The target is the DNA sulfur modification protein DndE from Aquificae, or possibly one domain of it: MKFNRIILDKKISQKLFILKGRTGLTPNILCRFGLILSLKDPTVPDPKWYKQDGQELMRHVLLGDLDTILICLFKQRAYRDGVNLKDEKLLLELFRAHINRGAELLYNRIKNLSSIKELIDL

The starting design is a 93-residue minibinder with three helices: MSEELLEALFKVGAEFLELYMILEAYEIAGELPPSLKKLAKEIKKTVAEFKKDIKAYMESDDEKAEKKFVKRLMEAQKDMPKWKKKVKEELKK

In silico complex, binder last:
Amino acid sequence: MKFNRIILDKKISQKLFILKGRTGLTPNILCRFGLILSLKDPTVPDPKWYKQDGQELMRHVLLGDLDTILICLFKQRAYRDGVNLKDEKLLLELFRAHINRGAELLYNRIKNLSSIKELIDL
Amino acid sequence: MSEELLEALFKVGAEFLELYMILEAYEIAGELPPSLKKLAKEIKKTVAEFKKDIKAYMESDDEKAEKKFVKRLMEAQKDMPKWKKKVKEELKK
Repeated sequence: MKFNRIILDKKISQKLFILKGRTGLTPNILCRFGLILSLKDPTVPDPKWYKQDGQELMRHVLLGDLDTILICLFKQRAYRDGVNLKDEKLLLELFRAHINRGAELLYNRIKNLSSIKELIDL
Repeated sequence: MSEELLEALFKVGAEFLELYMILEAYEIAGELPPSLKKLAKEIKKTVAEFKKDIKAYMESDDEKAEKKFVKRLMEAQKDMPKWKKKVKEELKK
């Protein structure tokens, strides 16, 4: 899957700014937590829910040294959802949707750094 | 590979990566309890090995690399409940 950057929805960028204040974590790290939440959510996010009018995140900043693992998990989820993994345009649209939806899910669950441990599901 | 096995491995992979990222976030903040330092180091090493195995699998149709990756996930699945409990308990303090 090929891309150099993701442009988030402005409303999601604002939630990430608030989350940074709550947790001390930067938007790129918060997006990684959010992505995992979104991939675990049984529903498929609709790319039409989100505009591309907010924060820009370069791929190497967004994914860091977890790039291979995060992309692998995303592709496994897309495969389970019946997505043709050769459809690179749709894959990127869904990836962007998962990033936006994930940040929204994280915003709703996380009040401070300490609450990050509550993501652990026993 | 069956759909049931793929789903189980996806969940293990997602939970494992989440646990790794939680430990890293606490370490960066200077909040990681000393009681978790050994486990955090073990998990960090395991992430490095996952990256190697996934890269080999994705760059070739190497069945041997796929079997190593799957085996590693199944081993992590056995340890995951204990790891999750320890991390959550120790971060409560």

The site on DndE is mostly helical, with nonpolar residues such as F33, I36, I69, L73 and I120 among charged ones such as K40, D65, R80 and K117. Every structure and binding verdict here comes from computation, with nothing measured. Each mutant is built on the best design so far, called the reference, and compared with it.

The first mutant is E75F, in the binder's third helix, where the glutamate has no lasting contact with DndE. Computed binding goes down. The phenylalanine finds no partner either, and although contacts shift elsewhere, they offer no clear explanation.

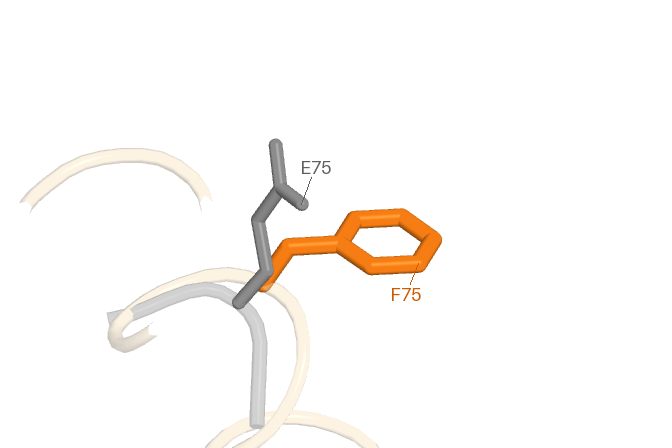
E75F has no target residue near enough to draw; close-ups show old side chains in gray, new ones in orange and target residues in blue. Dashes in these pictures mark polar contacts in a single prediction; the text follows the consensus of the predictions, so the two can differ.

Next come E7Y, M21V and K55Q together. In the first helix, E7 forms a salt bridge with target R80, and M21 rests against target R32, F33, I36 and L66. K55, in the second helix, grazes target T68. Predicted affinity decreases sharply. Q55 settles against T68, but Y7 has no stable contact and V21 keeps only F33. The lost charge pair and the shorter reach of valine are both plausible causes.

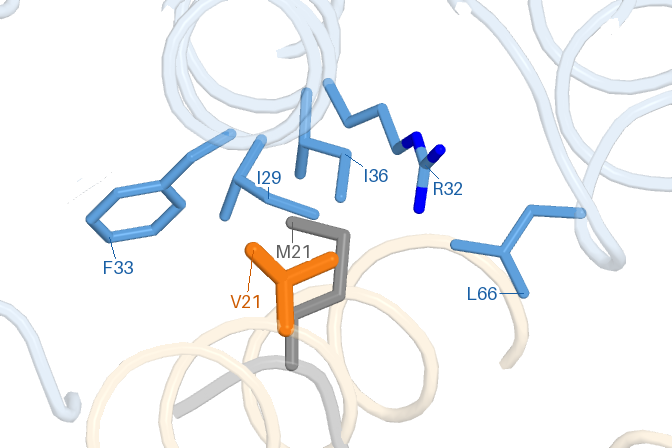
M21V with target I29, R32, F33, I36 and L66.

Y26R replaces a first-helix tyrosine that hydrogen-bonds to the backbone of target S114. By the model, this mutant is far less likely to bind. The arginine lies against target L113 without that bond. A flexible positive side chain may be a poor substitute for a ring so close to target K117.

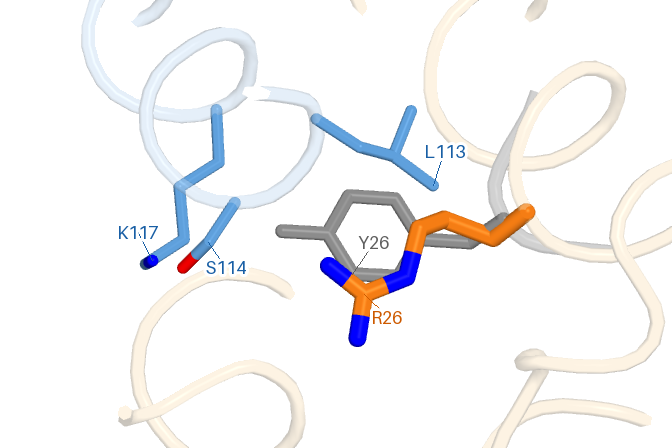
Y26R with target L113, S114 and K117.

L91F changes a third-helix leucine that leans on target K117. Computed binding drops steeply. Phenylalanine touches the same lysine, while binder E7 stops packing against target R80 and binder K84 loses its backbone bond to target D121. The larger ring may nudge the binder out of position.

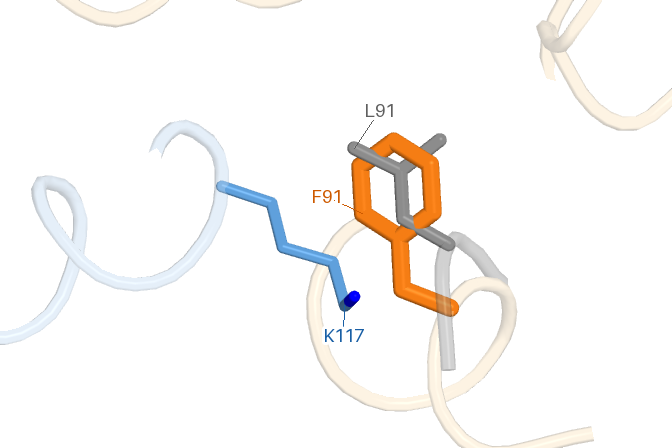
L91F with target K117.

A25Q, E31N and K51R arrive as a set. A25, in the first helix, touches target L25 and F33, and the loop residue E31 brushes target L113. K51, in the second helix, pairs with target D65 and lies along I69. The mutant is inferior by the score. Q25 adds target I29, N31 remains marginal, and R51 keeps I69 but trades the salt bridge for packing and a backbone hydrogen bond at D65. A polar glutamine among nonpolar neighbors could be costly, though the changes cannot be separated.

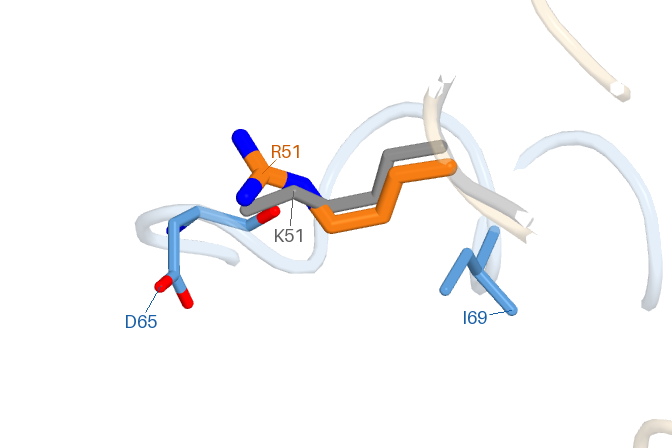
K51R with target D65 and I69.

L6Y, F10Y and I22E all fall in the first helix. L6 skims target Q76, F10 nestles among target L39, L73, Q76 and R77, and I22 meets target F33, I116 and I120. The result is expected to be a much weaker binder. Y6 reaches target Q76 and R80, Y10 loses its hold, and E22 touches K117 and I120. Placing a charge beside nonpolar residues is one likely cost, but any of the three changes could contribute.

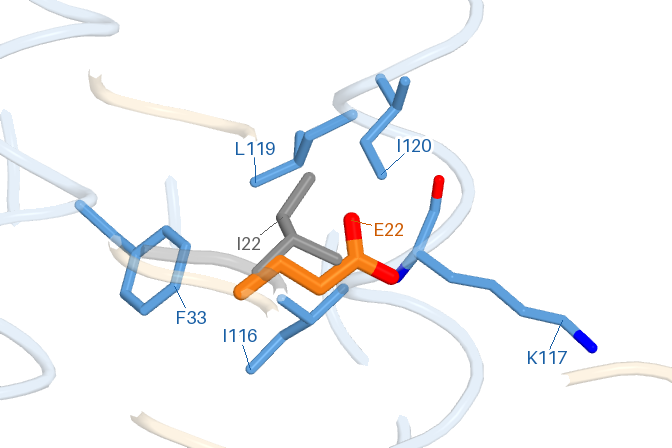
I22E with target F33, I116, K117, L119 and I120.

A14L enlarges a first-helix alanine whose only partner is target K40. Predicted affinity increases, and this mutant becomes the reference. Leucine keeps K40 and also reaches target I36, L39 and L73, apparently filling a nonpolar hollow that alanine left open.

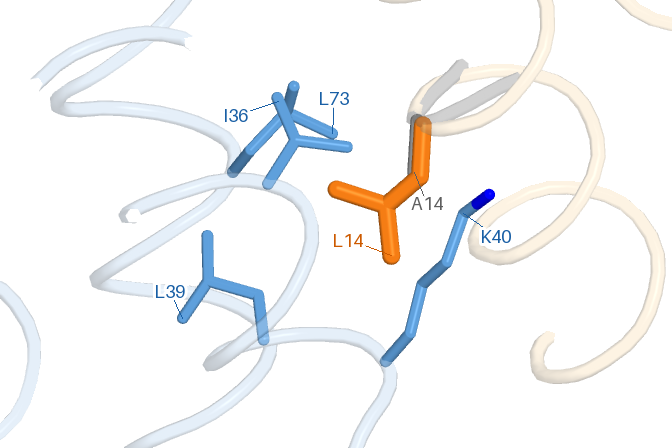
A14L with target I36, L39, K40 and L73.

E7D shortens the binder glutamate that pairs with target R80. Computed binding is essentially unchanged, so the reference stays. Aspartate preserves both the packing and the salt bridge, suggesting that either acid can serve this arginine.

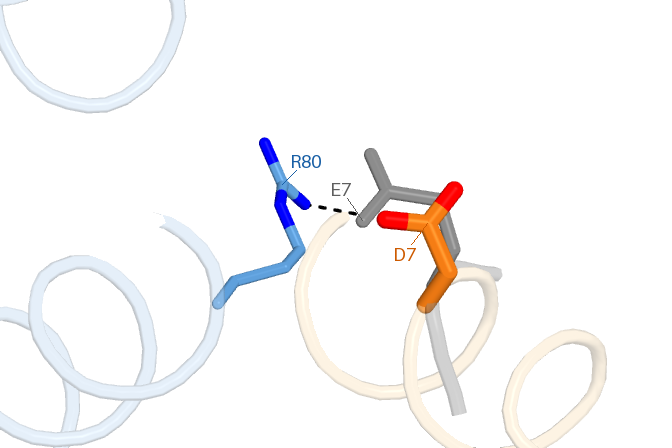
E7D with target R80.

K84I alters a third-helix lysine that lies against target I120 and hydrogen-bonds to the backbone of D121. The mutant is far inferior by the score. Isoleucine still touches I120, but its side chain cannot donate a hydrogen bond, and nearby binder K88 loses its salt bridge to target E118. The target's tail probably needs a long polar partner here.

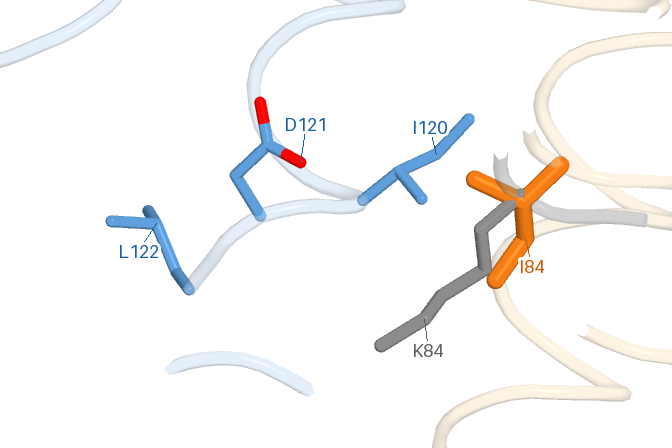
K84I with target I120, D121 and L122.

F50V trims a second-helix phenylalanine that only just reaches target I69. Predicted affinity holds about level, and the change is not kept. Valine makes no lasting contact, so the ring probably contributed little to the interface.

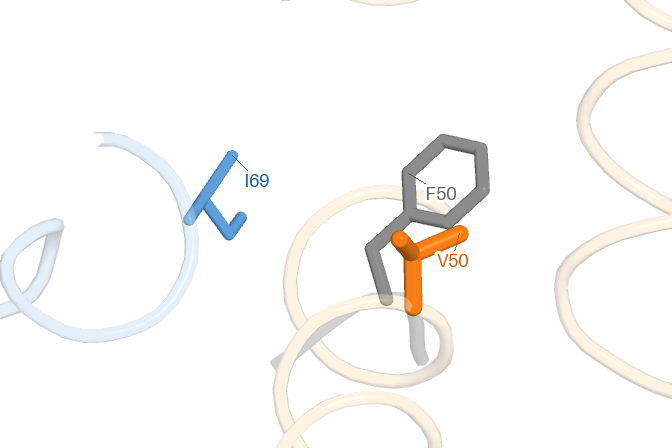
F50V with target I69.

I22Y puts an aromatic side chain in place of the binder isoleucine that meets target F33, I116 and I120. Computed binding goes down a long way. Tyrosine keeps I116 and I120 and exchanges F33 for K117, while binder L14 and E18 lose their packing against target K40 and L119, respectively. The ring may be too bulky, disturbing its neighbors along the helix.

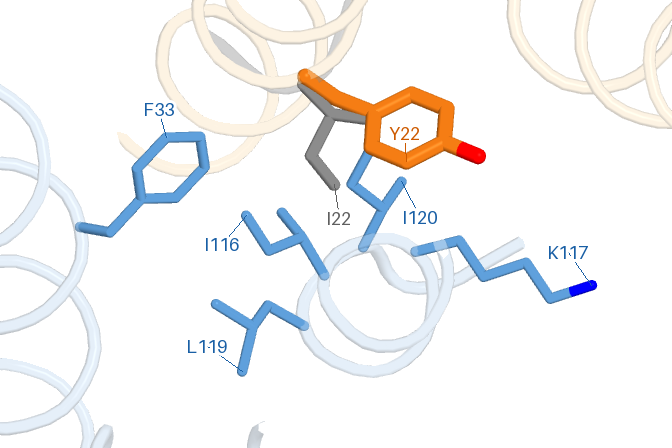
I22Y with target F33, I116, K117, L119 and I120.

E15Q neutralizes a first-helix glutamate at the fringe of target K40 and D121. The model finds this mutant less likely to bind. Glutamine has no persistent contact. Losing a longer-range attraction to K40 might matter, but such faint contacts settle little.

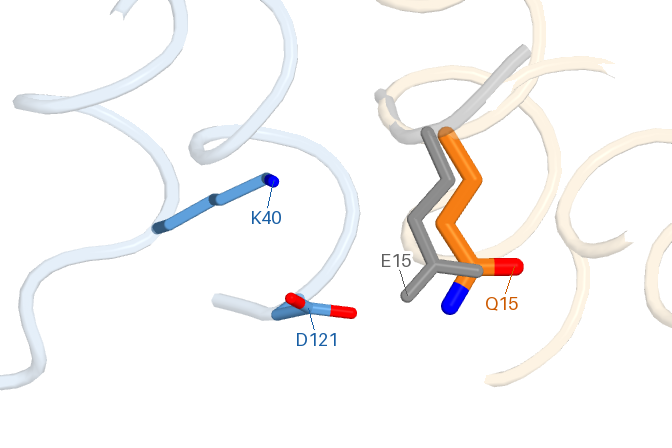
E15Q with target K40 and D121.

Another mutant combines I22T, A40H and F50L. I22 sits against target F33, I116 and I120, while in the binder's second helix A40 has no regular partner and F50 grazes target I69. It is superior by the score, and all three changes enter the reference. T22 touches I116, K117 and I120, H40 stays clear of the target, and L50 remains peripheral. Binder L17 gains target L73 and gives up L66, and binder Y26 moves its backbone bond from target S114 to L113.

Glutamate and tyrosine at position 22 also traded F33 for K117, so that exchange cannot explain the gain. Threonine's compact, uncharged shape may suit the spot, although no mutant tests it alone.

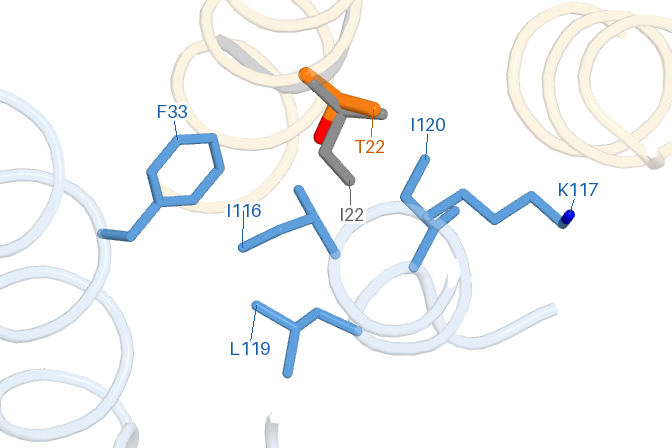
I22T with target F33, I116, K117, L119 and I120.

E18M swaps out a first-helix glutamate that touches target I36 and L119 and forms a salt bridge with K40. Computed binding hardly moves, and E18 is retained. Methionine spreads across target F33, I36, L37, L119 and I120, so the broader nonpolar contact may just offset the lost charge pair.

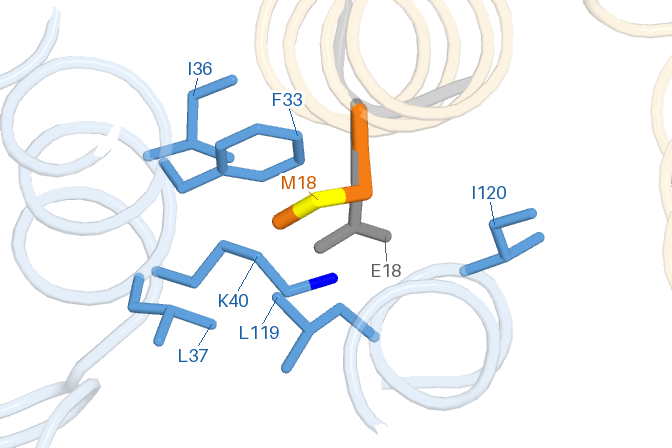
E18M with target F33, I36, L37, K40, L119 and I120.

E18M is then joined by F10Y and Y26H. In the reference, E18 pairs with target K40, F10 contacts target L39, L73, Q76, R77 and R80, and Y26 bonds to the backbone of target L113 while resting on L113 and K117. The mutant is expected to bind about as well as the reference, which stands. M18 repeats its nonpolar contacts, and Y10 keeps L73, Q76 and R77 while hydrogen-bonding to the L39 backbone. H26 touches only L113.

Tyrosine can therefore be accommodated at position 10 in this setting. Histidine, like arginine, lacks the backbone bond at position 26, hinting that arginine's trouble lay more in its charge or shape.

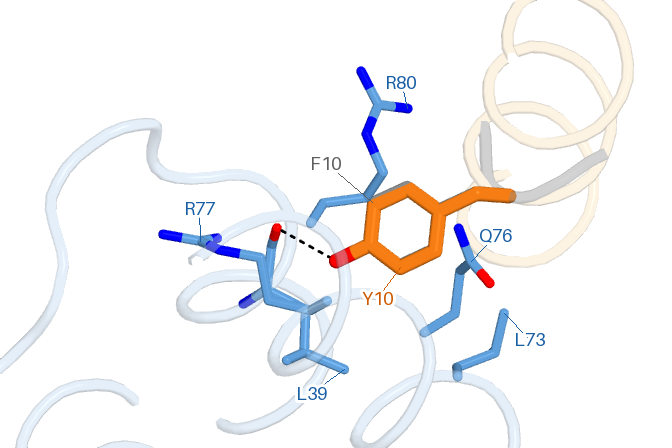
F10Y with target L39, L73, Q76, R77 and R80.

L14I, M21I and L91F change three nonpolar binder residues. L14 touches target I36, L39, K40 and L73, M21 covers target R32, F33, I36 and L66, and L91 leans on target K117. Predicted affinity decreases. I14 no longer reaches L73, I21 lets go of I36, and F91 still meets K117. Isoleucine's early branching may limit its reach, but L91F was harmful by itself earlier and could account for the decline.

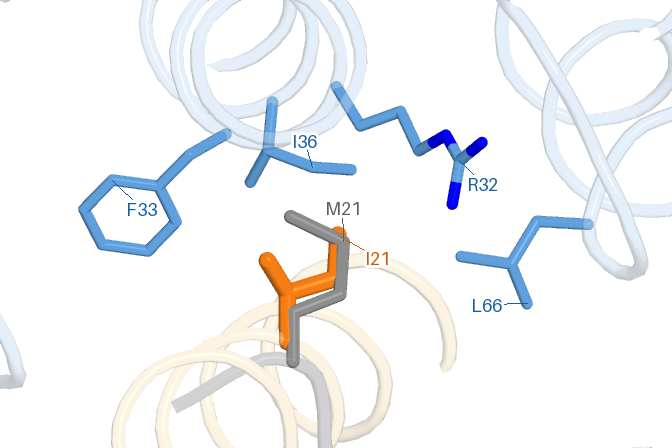
M21I with target R32, F33, I36 and L66.

The best design overall carries A14L, I22T, A40H and F50L. It is expected to be a stronger binder than the starting design, and its interface is modelled with confidence: MSEELLEALFKVGLEFLELYMTLEAYEIAGELPPSLKKLHKEIKKTVAELKKDIKAYMESDDEKAEKKFVKRLMEAQKDMPKWKKKVKEELKK

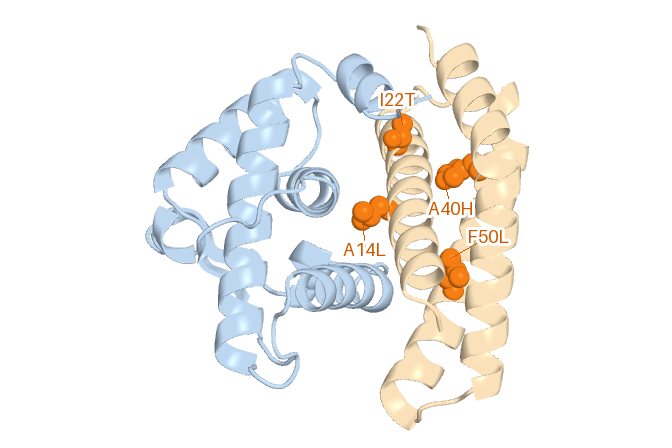
The final complex, with DndE in pale blue, the binder in pale orange and side chains that differ from the start as orange spheres.

The predictions favor a binder whose first helix lays F10, L14, L17 and M21 along the target's largely nonpolar surface around F33, I36, L39, L66 and L73. Leucine at binder position 14 is the best-supported gain. More tentatively, they favor an aromatic ring at 10, a long methionine at 21, a compact uncharged residue at 22, a small one at 25 and a ring at 26. Position 18 accepts either glutamate for target K40 or methionine for the nonpolar patch beside it, and either acid serves at 7.

In the second helix, binder K51, I54 and M58 meet the target stretch from D65 to C72, while position 50 appears forgiving. In the third, the predictions favor lysine at 84, which joins K88 in hydrogen-bonding to the backbone of the target's tail, and leucine at 91. They argue against tyrosine at 22, arginine at 26, isoleucine at 84 and phenylalanine at 91. They also caution against treating peripheral residues as free to change, since replacing either E15 or E75 on the binder lowers computed binding.